# Substitutions in a minibinder against phosphinothricin acetyltransferase

The binder covered a surface of phosphinothricin acetyltransferase, from Actinomycetota, made up of an alanine-rich helix and neighbouring loops. Small side chains and glycines lay there alongside a few polar and acidic residues.

Target sequence: MPENVTIDAVSAADAAELVAIYNHYVRTSTVTFDLDEWSVDDMLHKIDAVAALGMPFIVARIEGHSVGYGYSSQWRDKCAFNTTVENTIYVDPRHIGQGIGRNLLGELLAHSTDAGAREMIAVIANTEDAAASIALHRRFGFTEVGRMDRVGFKFDTWLGVVMLQKSLTTDA

Starting 79-residue minibinder: MSPESVERFRRLIDRAIEKGEPKDLIELLINRLEFYAANPQAQAGFAYFSDFLKRKLSDDPEMVAAADQILRELEAAAQ

All structures and outcomes were computed, and none was measured experimentally. Each design was built from, and compared with, the best one so far, called the current lead.

## Helix 3 and its surroundings in the binder

With glutamate in place of Gln43, predicted binding to the target was essentially unchanged. Neither side chain made a lasting contact from this binder loop, so the new charge apparently had no partner. Elsewhere, binder Asn31 gained a hydrogen bond to target Asn82, and binder Phe49 a backbone hydrogen bond to target Ala51. The starting design remained the lead.

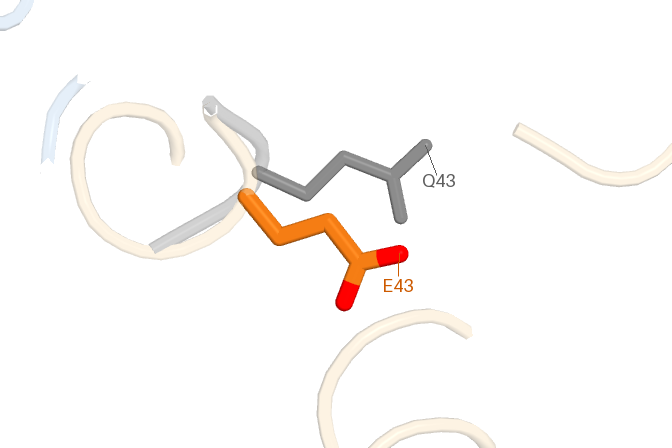
Glutamate (orange) in place of binder Gln43 (gray), with no target residue near enough to appear in the blue used for the target in close-ups. Dashes in these pictures mark polar contacts in a single prediction; the text follows the consensus of the predictions, so the two can differ.

Per the model, tyrosine in place of Phe52 probably did not alter affinity. Both rings rested against Asp48, Ala51 and Ala52 of the target helix, suggesting that the hydroxyl added little at this helix 3 position. Binder Phe35 also gained contact with target Gly116, but the substitution was not kept.

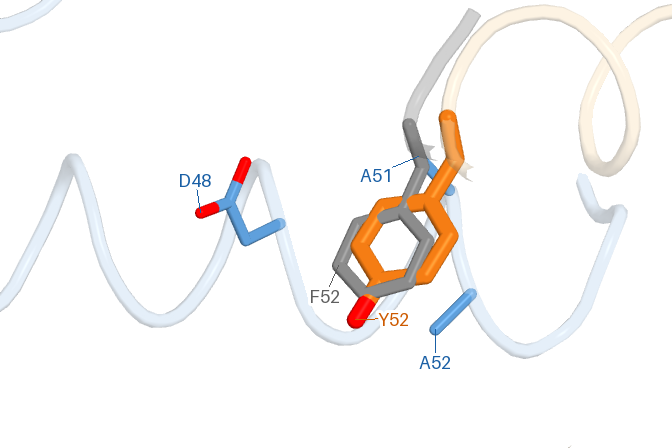
Tyrosine in place of binder Phe52, beside target Asp48, Ala51 and Ala52.

Relative to the current lead, proline in place of Arg55 was predicted to disfavor complex formation. The arginine had formed a salt bridge from helix 3 to target Asp48, whereas the variant could not be placed reliably on the target. Proline removes the charge and tends to break helices, and either effect may have contributed.

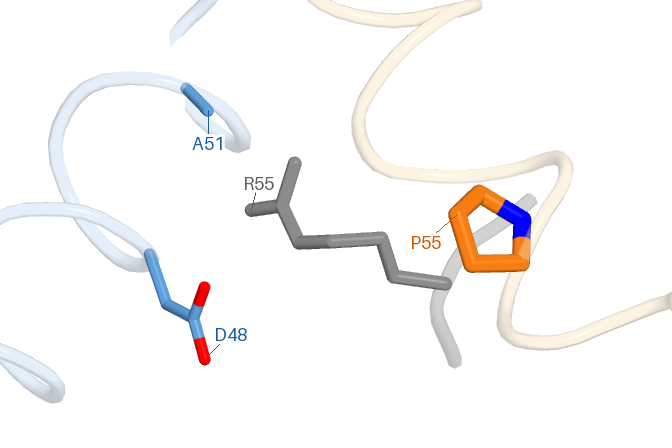
Proline in place of binder Arg55, near target Asp48 and Ala51.

The design with aspartate in place of Glu62 tied with the current lead on predicted affinity. This helix 4 position had no persistent target contact with either acid, which probably explains the tie. Binder Phe35 again picked up target Gly116, and Glu62 was retained.

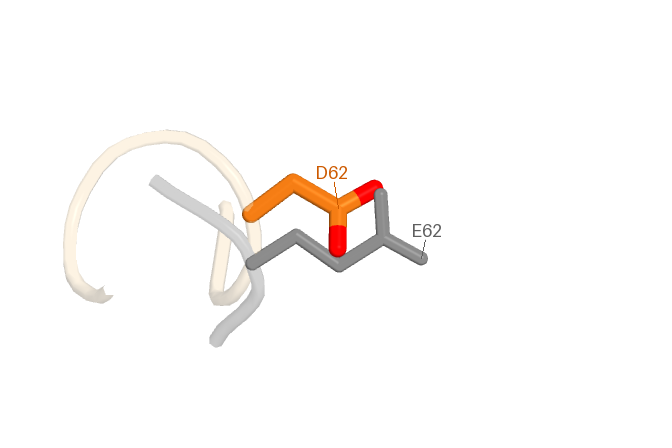
Aspartate in place of binder Glu62, with no target residue close enough to draw.

With isoleucine in place of Phe52, the binder's modelled hold on the target was far weaker. The ring's packing against target Asp48, Ala51 and Ala52 gave way to an uncertain binding arrangement. Since tyrosine had been tolerated, the position seemed to need a broad aromatic face to cover this stretch of helix.

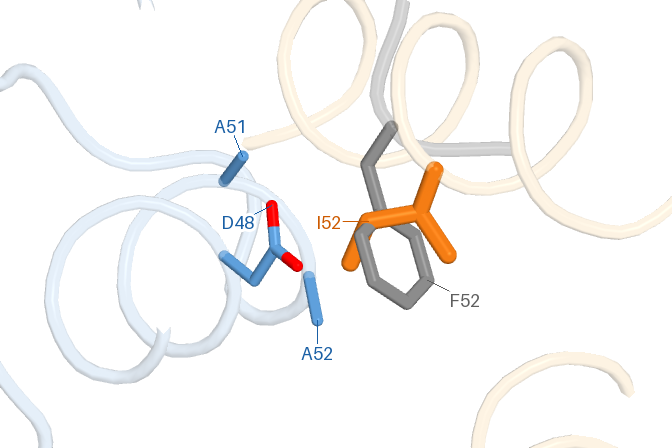
Isoleucine in place of binder Phe52, overlaid on the earlier design's pose, with target Asp48, Ala51 and Ala52.

For phenylalanine in place of Arg55, binding was expected to be much weaker than the current lead's. A neutral ring cannot form arginine's salt bridge with target Asp48, and no dependable complex emerged. Phenylalanine suits a helix far better than proline does, so losing a charged, water-exposed side chain was the likelier shared cause.

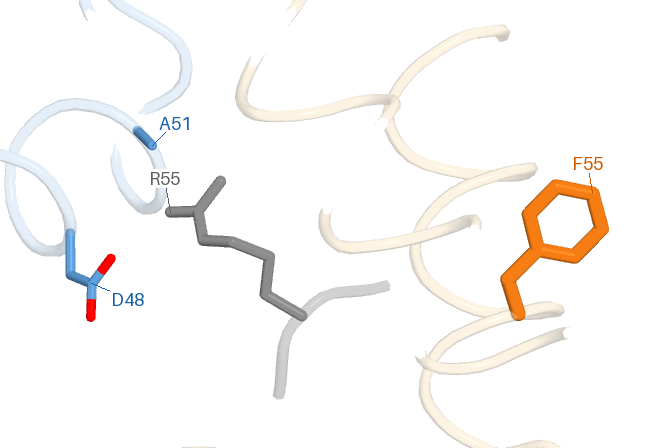
Phenylalanine in place of binder Arg55, overlaid on the earlier design's pose, with target Asp48 and Ala51.

## The target loops around Asn82 and Ala115

With tyrosine in place of Phe35, computed binding stayed about the same. The ring, on binder helix 2, still lay against target Asn82, and the hydroxyl added hydrogen bonds to the backbone of target Ala115 and Gly116. These may only have repaid the cost of stripping water from the polar groups. Phe35 stayed.

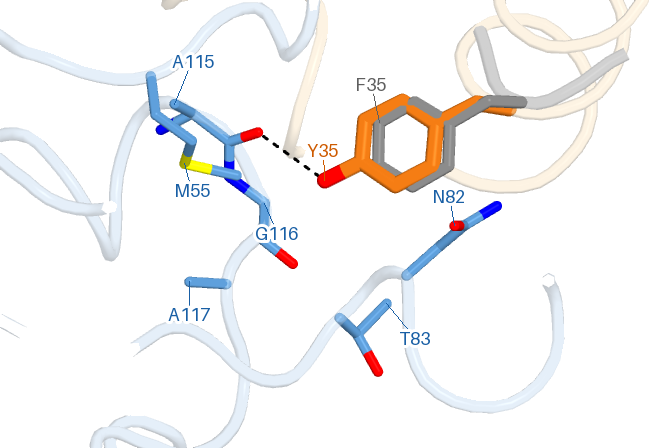
Tyrosine in place of binder Phe35, among target residues including Asn82, Ala115 and Gly116.

According to the model, valine in place of Ala42 probably lowered affinity. The alanine, in the binder loop, had only grazed target Asp114, Ala115 and Gly116, and the variant had no well-defined placement. Branching next to the backbone may have suited the loop poorly, though the contacts did not establish a cause.

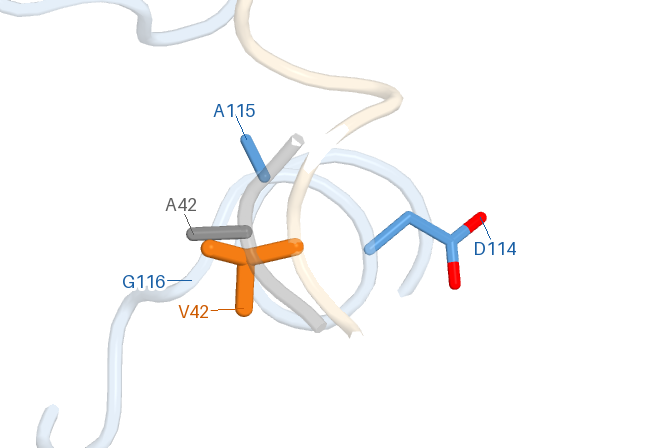
Valine in place of binder Ala42, near target Asp114, Ala115 and Gly116.

Glycine in place of Ala44 seemed, in the prediction, to favor complex formation. Alanine had packed against target Asp114, whereas glycine merely brushed Asp114 and Ala115, and binder Leu28 lost its contact with target Ala52. The contacts therefore did not explain the gain, although glycine may have let the loop settle more easily. This design became the current lead.

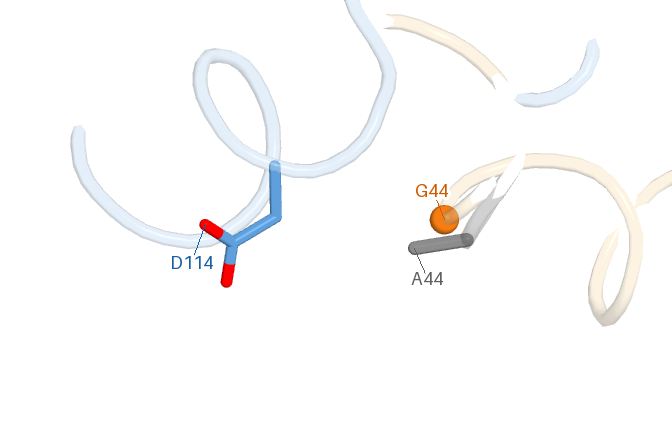
Glycine in place of binder Ala44, next to target Asp114.

## The end of the target helix

Against the current lead, the design with isoleucine in place of Tyr48 won on predicted affinity. From binder helix 3, tyrosine had covered target Gly54, Met55 and Pro56. Isoleucine instead met target Ala51 and Gly54, and binder Leu28 regained target Ala52. A compact hydrophobic side chain may have fitted more closely where the target helix turns into a loop. Ile48 was carried forward with Gly44.

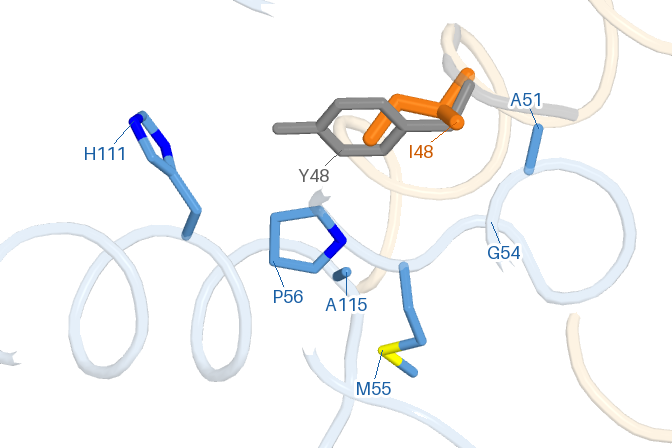
Isoleucine in place of binder Tyr48, with target residues including Ala51, Gly54, Met55 and Pro56.

With phenylalanine in place of Leu28, the binder's predicted hold was much weaker. Both side chains reached from helix 2 to target Ala52, so the contacts alone did not account for the loss. The larger, rigid ring may have crowded the closely apposed helices. Leu28 was retained.

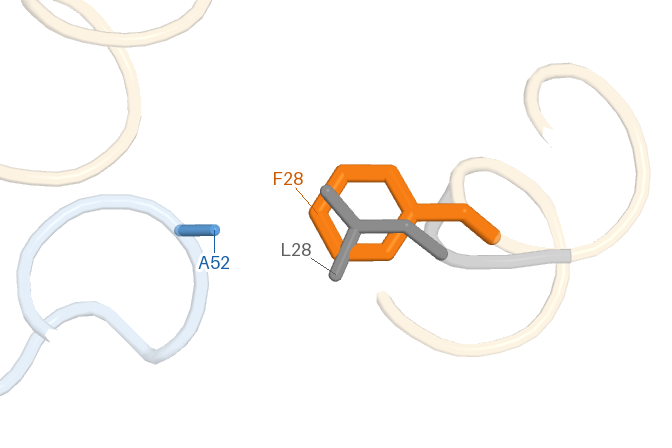
Phenylalanine in place of binder Leu28, against target Ala52.

For glycine in place of Gln41 together with isoleucine in place of Phe49, binding was expected to be stronger than the current lead's. Loop position 41 gave up a marginal contact with target Asp114. On helix 3, Phe49 had touched target Ala52, while Ile49 also reached Leu53 and Gly54.

Binder Asp24 gained a hydrogen bond to target His45, and binder Leu25 packed against target His45 and Asp48. The salt bridge from binder Arg55 to target Asp48 disappeared, so it was apparently dispensable in this setting. The binder may have seated more fully along the target helix, but neither substitution could be credited separately. Both were kept.

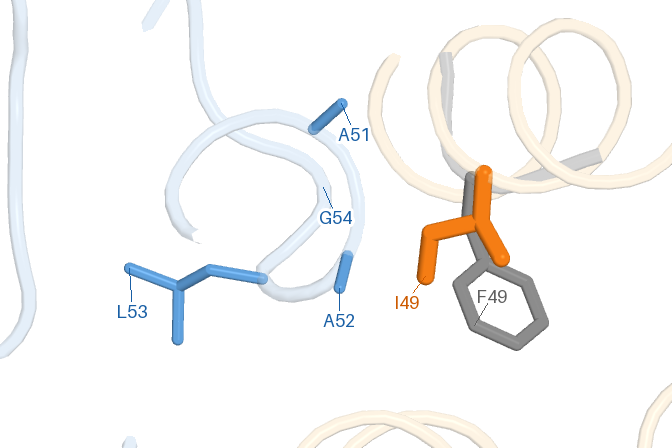
Isoleucine in place of binder Phe49, with target Ala51, Ala52, Leu53 and Gly54.

With methionine in place of Ile48, predicted binding deteriorated. In the current lead, the isoleucine touched target Ala51, Gly54 and Met55. Methionine lost Ala51, and a backbone hydrogen bond between binder Gly44 and target Asp114 also vanished. Tyrosine had likewise missed Ala51, suggesting that isoleucine's short, branched shape fitted this spot better than longer side chains. Ile48 stayed.

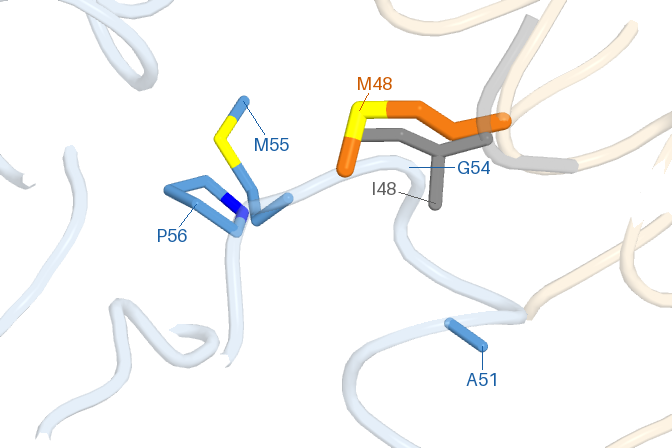
Methionine in place of binder Ile48, with target Ala51, Gly54, Met55 and Pro56.

## Binder loops at the edges of the interface

Per the model, tyrosine in place of Ala42 probably boosted affinity. Where alanine had skimmed target Asp114, Ala115 and Gly116, tyrosine lay against Thr83 and Gly116 and hydrogen-bonded to the Gly116 backbone. Its length and polar tip, which valine lacked, plausibly let it bridge the two target loops.

Binder Asn31 gained a hydrogen bond to the backbone of target Asp77 and contact with Cys79, while binder Arg32 moved its packing from target Leu53 to Asn82. Hydrogen bonds from binder Tyr36 and Gly44 to the target backbone, at Ala115 and Asp114 respectively, were lost. This design became the current lead.

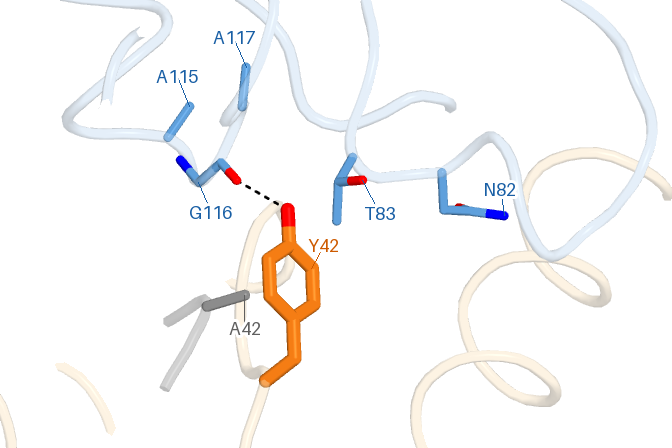
Tyrosine in place of binder Ala42, with the old binder overlaid on the new pose, near target Asn82, Thr83 and Gly116.

Relative to the current lead, serine in place of Pro22 was predicted to disfavor complex formation strongly. Proline, in the loop before helix 2, had rested on target His45, whereas serine made no stable contact and the binder shifted. Binder Asp24 and Leu25 lost target His45, and Leu25 also lost Asp48. New contacts from binder Leu28 and Arg32 to target Leu53, and from binder Phe35 to target Gly116, did not compensate. The rigid proline may have both supplied packing and positioned the start of helix 2. It was retained.

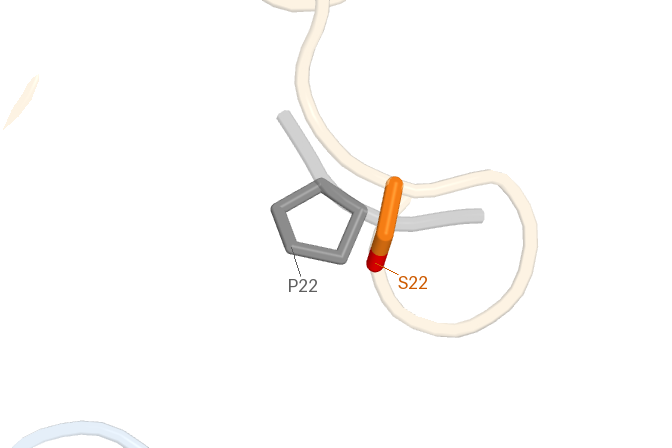
Serine in place of binder Pro22, with the old binder overlaid on the new pose and no target residue close enough to draw.

## The interface as a whole

The best design carried Gly41, Tyr42, Gly44, Ile48 and Ile49. Its interface was modelled with confidence, and its predicted binding was far better than the starting design's.

Final sequence: MSPESVERFRRLIDRAIEKGEPKDLIELLINRLEFYAANPGYQGGFAIISDFLKRKLSDDPEMVAAADQILRELEAAAQ

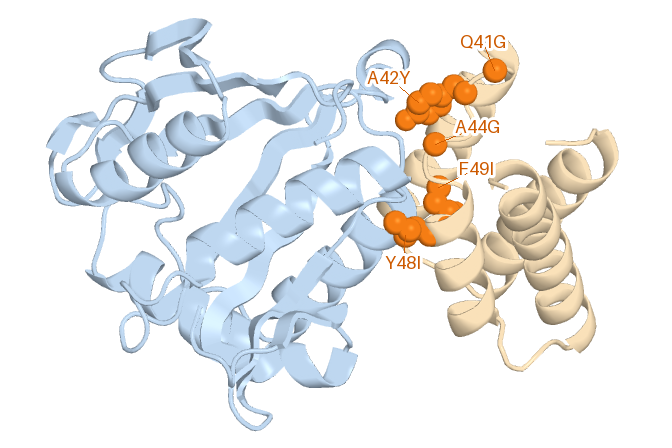
The final complex, with the target pale blue, the binder pale orange and side chains that differ from the start as orange spheres.

Along the target helix and the turn after it, the predictions favored close hydrophobic coverage: aliphatic side chains at binder Leu25, Leu28, Leu29, Ile48 and Ile49, and an aromatic ring at position 52. Binder Pro22 and Asp24 engaged target His45, and binder Lys56 supplied the final salt bridge to target Asp48. The target loops were best served by rings and hydrogen-bonding groups, provided by binder Asn31, Arg32, Phe35, Tyr42 and the Gly45 backbone, with glycine preferred at position 44. Several of these positions were never varied, so their roles rested on modelled contacts alone.

The predictions argued against serine at binder position 22, phenylalanine at 28, valine at 42, tyrosine or methionine at 48, isoleucine at 52, and proline or phenylalanine at 55. Extra hydroxyls at 35 and 52, and substitutions at the non-contacting positions 43 and 62, brought no clear predicted benefit.